The target is from the protein with UniProt accession Q6MZZ7: TFKDETFPAADSSIGQKLLQEKRLSNVIWKRPQDLPGGPPHFILDDISRFDIQQGGAADCWFLAALGSLTQNPQYRQKILMVQSFSHQYAGIFRFRFWQCGQWVEVVIDDRLPVQGDKCLFVRPRHQNQEFWPCLLEKAYAKLLGSYSDLHYGFLEDALVDLTGGVITNIHLHSSPVDLVKAVKTATKAGSLITCATPSGPTDTAQAMENGLVSLHAYTVTGAEQIQYRRGWEEIISLWNPWGWGEAEWRGRWSDGSQEWEETCDPRKSQLHKKREDGEFWMSCQDFQQKFIAMFICSEI

The starting binder is a nanobody: QVQLVESGGGLVQPGGSLRLSCAASGFTSYPFRTYTLGWFRQAPGQGLEAVAAVNQGGGRFYYADSVKGRFTISRDNSKNTLYLQMNSLRAEDTAVYYCAAQTGFGTYNTDIYEYWGQGTLVTVSS

The predicted pose of the binder on its target:
Amino acid sequence: TFKDETFPAADSSIGQKLLQEKRLSNVIWKRPQDLPGGPPHFILDDISRFDIQQGGAADCWFLAALGSLTQNPQYRQKILMVQSFSHQYAGIFRFRFWQCGQWVEVVIDDRLPVQGDKCLFVRPRHQNQEFWPCLLEKAYAKLLGSYSDLHYGFLEDALVDLTGGVITNIHLHSSPVDLVKAVKTATKAGSLITCATPSGPTDTAQAMENGLVSLHAYTVTGAEQIQYRRGWEEIISLWNPWGWGEAEWRGRWSDGSQEWEETCDPRKSQLHKKREDGEFWMSCQDFQQKFIAMFICSEI
Amino acid sequence: QVQLVESGGGLVQPGGSLRLSCAASGFTSYPFRTYTLGWFRQAPGQGLEAVAAVNQGGGRFYYADSVKGRFTISRDNSKNTLYLQMNSLRAEDTAVYYCAAQTGFGTYNTDIYEYWGQGTLVTVSS
Repeated sequence: TFKDETFPAADSSIGQKLLQEKRLSNVIWKRPQDLPGGPPHFILDDISRFDIQQGGAADCWFLAALGSLTQNPQYRQKILMVQSFSHQYAGIFRFRFWQCGQWVEVVIDDRLPVQGDKCLFVRPRHQNQEFWPCLLEKAYAKLLGSYSDLHYGFLEDALVDLTGGVITNIHLHSSPVDLVKAVKTATKAGSLITCATPSGPTDTAQAMENGLVSLHAYTVTGAEQIQYRRGWEEIISLWNPWGWGEAEWRGRWSDGSQEWEETCDPRKSQLHKKREDGEFWMSCQDFQQKFIAMFICSEI
Repeated sequence: QVQLVESGGGLVQPGGSLRLSCAASGFTSYPFRTYTLGWFRQAPGQGLEAVAAVNQGGGRFYYADSVKGRFTISRDNSKNTLYLQMNSLRAEDTAVYYCAAQTGFGTYNTDIYEYWGQGTLVTVSS
């Protein structure tokens, strides 16, 4: 099976920042076949953002963009290609990123850094053996130099590296914007949409009392007008790349909130799927107050 | 509240070097280390251009293509100061240079930056 000598299964590929900050020890590298849980798959069932679960790298900026990309079939096919652990398998995987005006192929071996029986960075979905997100994260780490180089990148870079597109940005505190129209228009066009919270009291992401994470990037997954009492409210859905079981918004329109109990909107069951998968709704008013920026990446 | 003051601009010959400094003060909500910082410039008759940026924590950098390899951004969190080392200067680098800061995730888009200095003029001429 292939062994990549330019991005080897070694501490140099992790990088000193993560090794030191996380005090990593006993890091070994395993191919997915050598992990517990049965035969590995590159893609199992269909591709979705819920296949992604952020691990030990501070790369929410990349994973949020990737979460949005999963809903665009042309970019999914371009980035992920057709690959498997069975047909013509040799321990080689390849991905494409946009670099300096052209698509560049990044080749990796499928040895992933693990601690114990768990992937150290992006993890395969619970009880699944689906590895495309883990391998794509490794490929992006190779492109940037190491897993440590994924640490708190620039939001624009992930969006452009995945699409070659053009960024429109909105400072959420400084101007009124029709969020529902903007999100619906961008979604229909196949654009990627991400957003970010401001810094908290430290220079690292932290879960806050309201359930949001400071200094963190989210995927924007939808926006709607919804009937509420004798009027309408605007709500926006977000996905936290931390994944299932993580802190989610606790304010208005959150999972379990009274707003969902009180709405008579006939789309209630379609919009409100109470699952611990990192996706949640909030009012657009709260969104504009709690987030600093939204980024829309569109084709030229 | 947050105040940014640039210094180090001036007249320099092509091929020369300058080091810009940006002293930051007035932090009441969050400390300097939690801000993303950038240098931006405006040539006569032109719009603002992002020159370089550094994220909170200081580990990630952005550089405009026109300055890569010649300019180096750095930050000193103990002194609340941002720097831009400009080497191999060209006439095209003539501009007013602005220091800027924003709370939150790293970006190099001018529209997201909240706090701006008053600028320092750099002139590259024979």

The site is built mostly from loops and helices. One stretch of the target presents the hydrophobic Y152, F154 and L155, followed by the acidic E156 and D157. A loop runs through S199 and D203, and a patch of strands carries N169, H171 and A293. The nanobody's CDR1 meets the S199 loop, CDR2 gathers around target F154, and CDR3 reaches from target L155 to the strands.

Residues are numbered sequentially along each chain, not by an antibody scheme. All structures and binding outcomes here are computed predictions, not measurements. Each round modifies the best design so far, called the incumbent.

Round 1 makes G57Y/F105D, and predicted affinity falls sharply. In the starting design, G57 of CDR2 only grazes target D203, while F105 of CDR3 nestles among target C60, W61, Y152, L155, L215 and H216. The variant cannot be placed on the target with confidence. Burying a charge in that largely hydrophobic pocket is a likely cause, though the bulky tyrosine may contribute. Both changes are dropped.

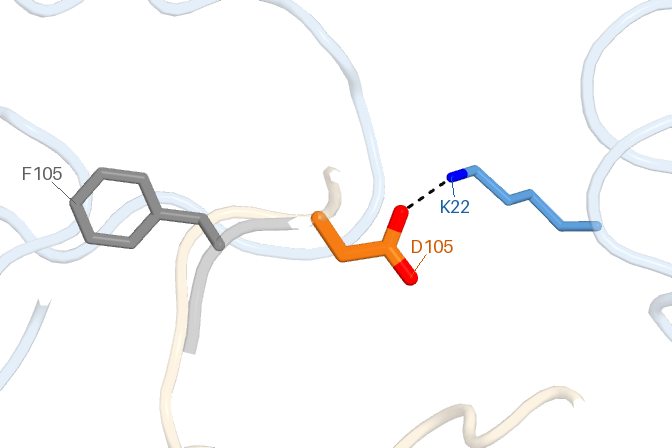
F105D with the old binder overlaid on the new pose, showing the old side chain in gray, the new one in orange and target K22 in blue. Dashes in these pictures mark polar contacts in a single prediction; only those that persist from model to model count as bonds in the text.

Round 2 tries Q56F/F105I, which ranks slightly better. In CDR2, F56 keeps the glutamine's contacts with target D203 and L215 and adds Y152. The smaller I105 touches less of the pocket, retaining target W61 and L155 and picking up A196. Both put nonpolar surface against nonpolar neighbors, which may explain the gain, but neither can be credited alone. The pair becomes the incumbent.

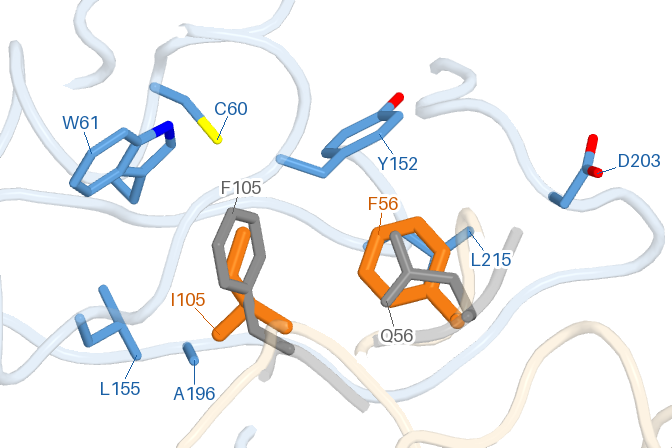
Q56F/F105I among target W61, Y152, L155, A196, D203 and L215.

Round 3, I112L, is predicted to be harmless, with no gain. Binder I112, in CDR3, rests on the strand patch at target N169, H171 and A293. Leucine keeps these partners and also reaches F295. The two similar side chains seem interchangeable here, and I112 stays.

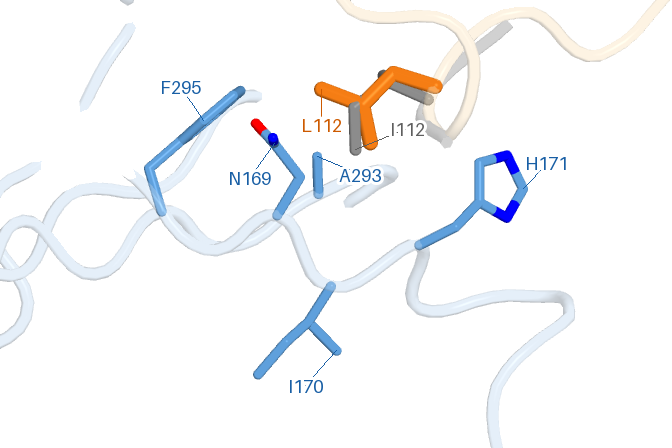
I112L beside target N169, H171, A293 and F295.

In round 4, F56L leaves predicted affinity about level. Leucine still lies against target Y152 and L215 but lets go of D203, suggesting that this CDR2 position can manage without an aromatic ring. The incumbent keeps F56.

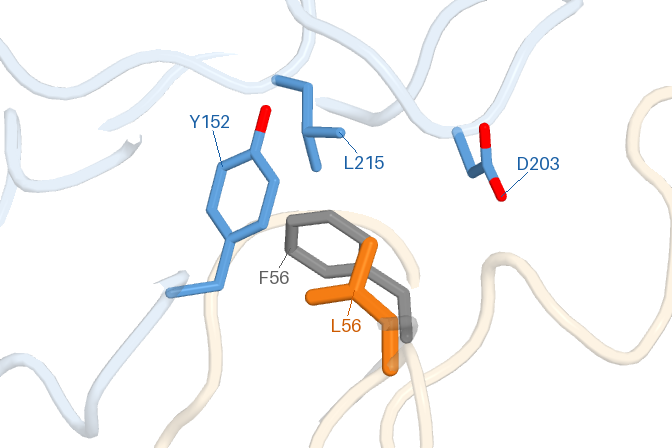
F56L with target Y152, D203 and L215.

Round 5 makes I112Q and ranks about the same. Glutamine covers the same strand residues as isoleucine and adds hydrogen bonds to target N169 and the backbone of I170. Those bonds may only repay the cost of taking an amide out of water. The change is not kept.

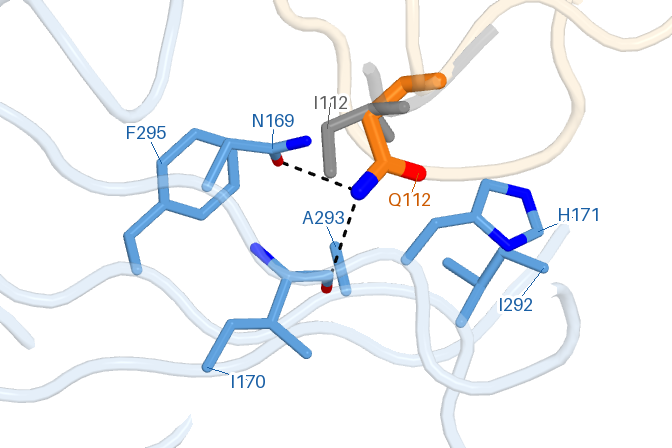
I112Q with target N169, I170, H171 and A293.

Round 6, I112M, is predicted to bind slightly more tightly. Methionine holds on to target N169, H171 and A293 and extends the packing to I170. Its flexible, unbranched chain plausibly follows the strand surface a little more closely. M112 joins F56 and I105 in the incumbent.

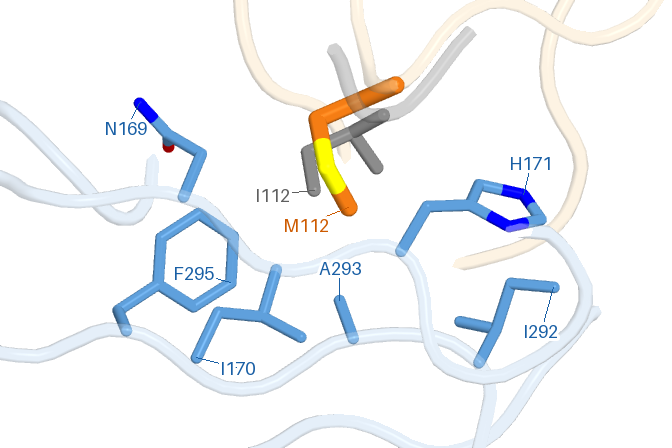
I112M against target N169, I170, H171 and A293.

Round 7 pairs T34Q/N55S and is expected to hurt. In CDR1, T34 hydrogen-bonds to target S199 through both backbone and side chain and leans on T202 and D203, whereas glutamine retains only D203. In CDR2, serine stays against target F154 but lacks the bond from binder N55 to the backbone of target Y152. New contacts form elsewhere, but the lost hydrogen bonds probably matter more. Either change could be responsible, and neither is kept.

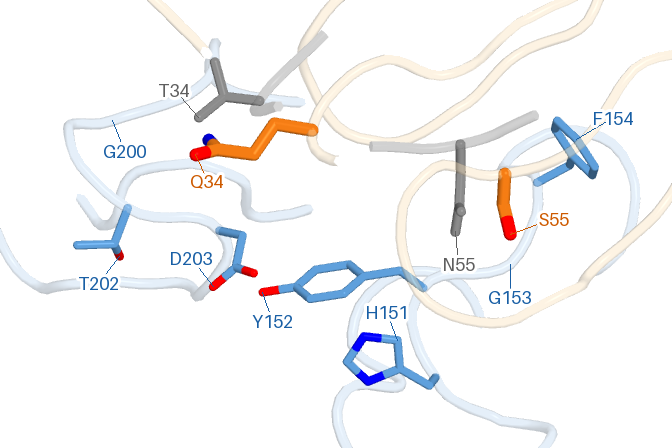
T34Q/N55S with target Y152, F154, T202 and D203.

Round 8's D111S is predicted to be neutral. This CDR3 aspartate only brushes target H171, and serine is just as loosely associated with target N169 and H171. The charge appears to matter little at this edge of the interface, and the incumbent stands.

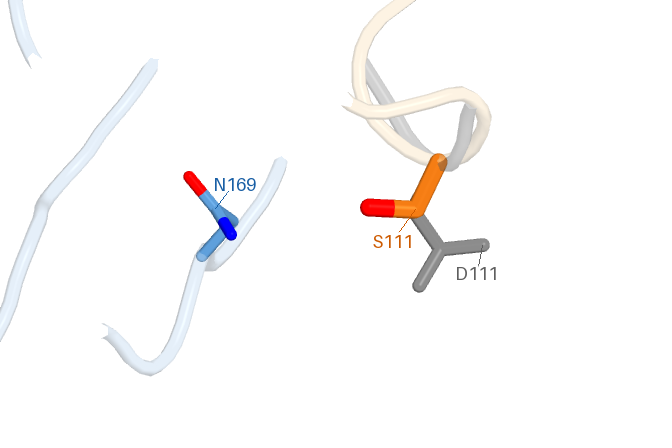
D111S near target N169.

Round 9 introduces Y30Q/M112Y, and the ranking hardly moves. In CDR1, Q30 replaces packing against target S199 and G200 with hydrogen bonds. Y112 spreads across the strands to target I292 and F295, bonding to N169 and the backbones of I170 and H171. Meanwhile, binder T34 loses part of its hold on the S199 loop. Gains and losses may cancel, or both changes may be neutral. Y30 and M112 remain.

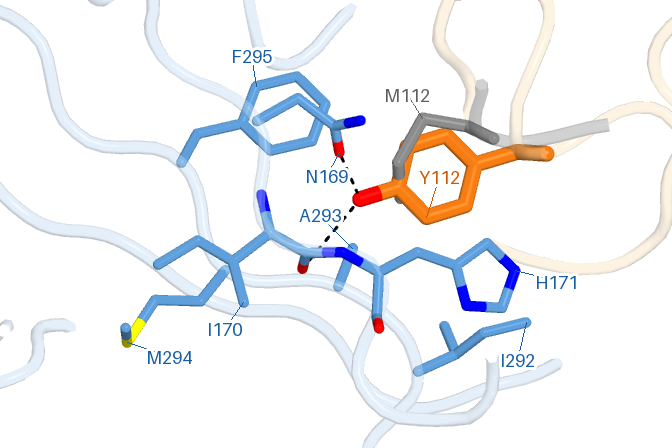
M112Y with target N169, I170, H171, I292 and F295.

Round 10, R33E/Q102N, also makes no clear difference to predicted affinity. R33 in CDR1 lies against target D203, and glutamate all but loses that contact, as might be expected of two negative charges. In CDR3, neither Q102 nor N102 finds a lasting partner. The R33 contact seems dispensable in this setting, but the pair offers no advantage and is set aside.

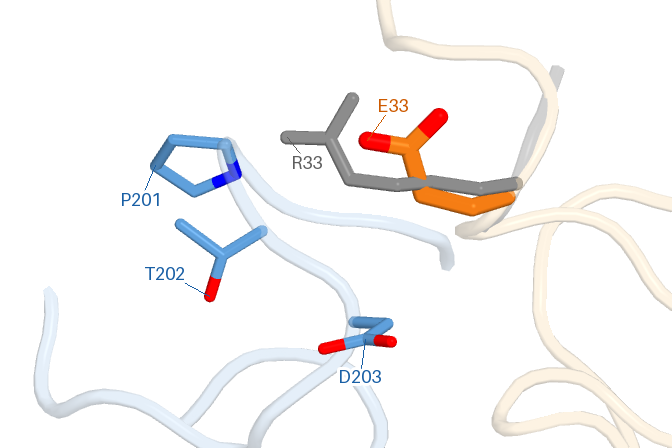
R33E beside target P201, T202 and D203.

Round 11 makes Q102H/E114D, both in CDR3, and predicted affinity rises. Histidine settles against target I292, where glutamine had no stable contact. The shorter D114 preserves the glutamate's hydrogen bond and packing with target H171. The new ring contact is an appealing explanation, though a less flexible acid could help too, and their effects cannot be separated. Both enter the incumbent.

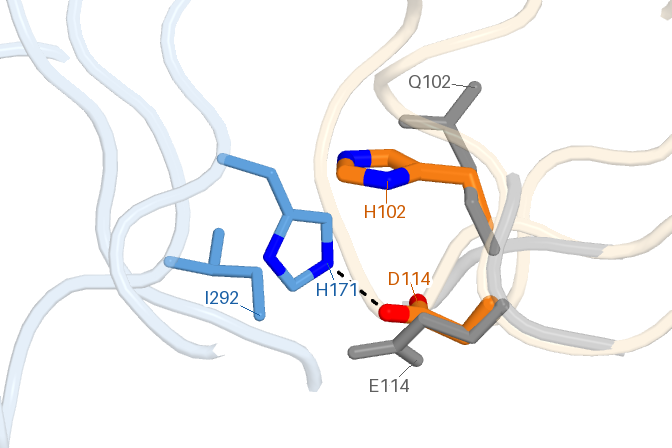
Q102H/E114D with target H171 and I292.

Round 12, Y108N/N109H, is predicted to be harmful. Y108 in CDR3 lies across target F154, E156 and D157, with a hydrogen bond to D157 and another from its backbone to E156. Asparagine keeps only the backbone bond. H109 touches target N169 much as its predecessor does, so losing the tyrosine is the likelier cause. The incumbent is unchanged.

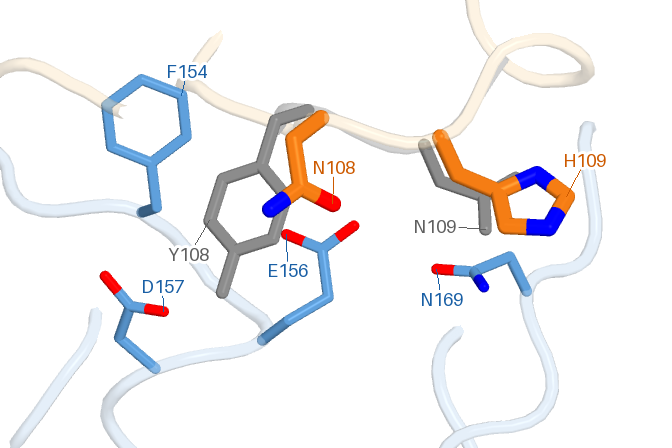
Y108N/N109H with target F154, E156, D157 and N169.

With round 13's M112F, the design is predicted to bind far more weakly. Phenylalanine retains all of methionine's partners on the strands and adds target F295, so these contacts do not explain the drop. Nor is size alone a convincing reason, since tyrosine is tolerated in round 9, albeit alongside Y30Q and before H102 and D114 are present. M112 stays.

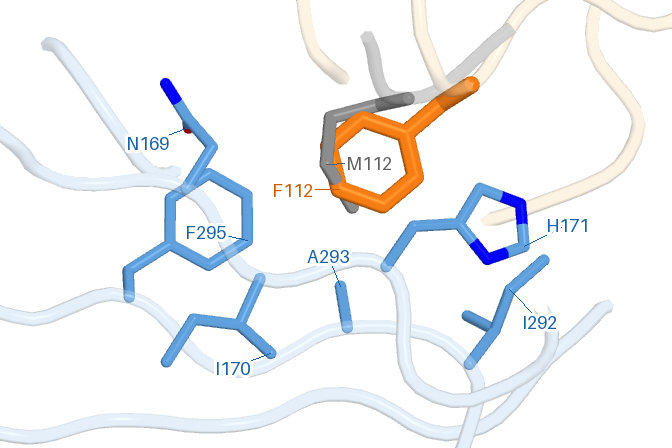
M112F with target N169, I170, H171, A293 and F295.

Round 14 combines Y62V/Y108N and ranks worse. Valine in CDR2 still touches target F154, but N108 only skims F154 and E156 and makes neither of the tyrosine's hydrogen bonds. Together with round 12, this suggests that Y108 matters, with a ring suited to target F154 and a hydroxyl suited to D157, although it is never changed alone. Both tyrosines are retained.

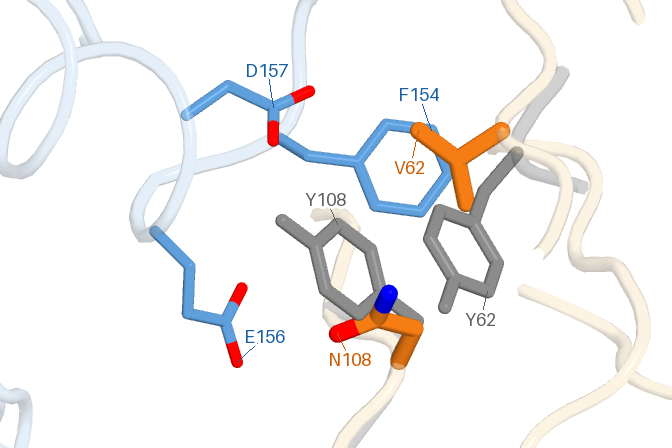
Y62V/Y108N with target F154, E156 and D157.

The best design overall is the incumbent from round 11, which carries Q56F/Q102H/F105I/I112M/E114D. It ranks far better than the start and has a confidently predicted interface.

Its sequence is: QVQLVESGGGLVQPGGSLRLSCAASGFTSYPFRTYTLGWFRQAPGQGLEAVAAVNFGGGRFYYADSVKGRFTISRDNSKNTLYLQMNSLRAEDTAVYYCAAHTGIGTYNTDMYDYWGQGTLVTVSS

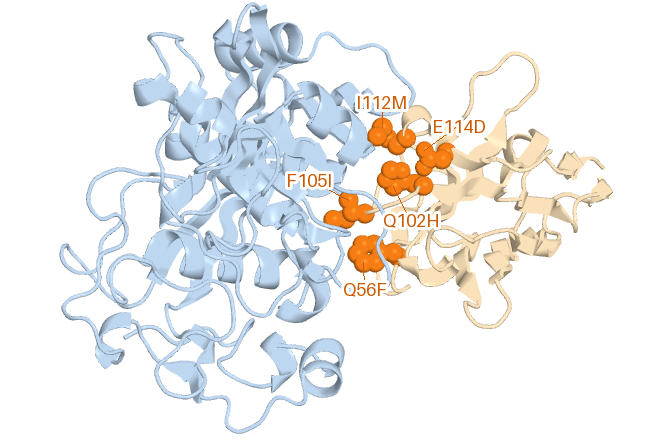
The whole final complex, with the target in pale blue, the binder in pale orange and the side chains of Q56F/Q102H/F105I/I112M/E114D as orange spheres.

The predictions favor a binder that covers the target's Y152, F154 and L155 with hydrophobic side chains. On the binder, that means phenylalanine or leucine at 56, a nonpolar residue such as isoleucine at 105, and the tyrosines retained at 62 and especially 108. Around this core, they favor keeping the short polar side chains of binder T34 and N55, which hydrogen-bond to target S199 and the Y152 backbone. On the target's strands, the preferred arrangement is methionine at binder position 112, narrowly ahead of isoleucine, together with histidine at 102 and aspartate at 114.

The changes to avoid, by the same predictions, are phenylalanine at 112 in that arrangement, an acid at 105 combined with a bulky residue at 57, the T34Q/N55S pair, and pairs that trade Y108 for asparagine. Binder positions 33 and 111 look more forgiving. Extra contacts alone are a poor guide on this surface, since several variants gain them with no rise in predicted affinity.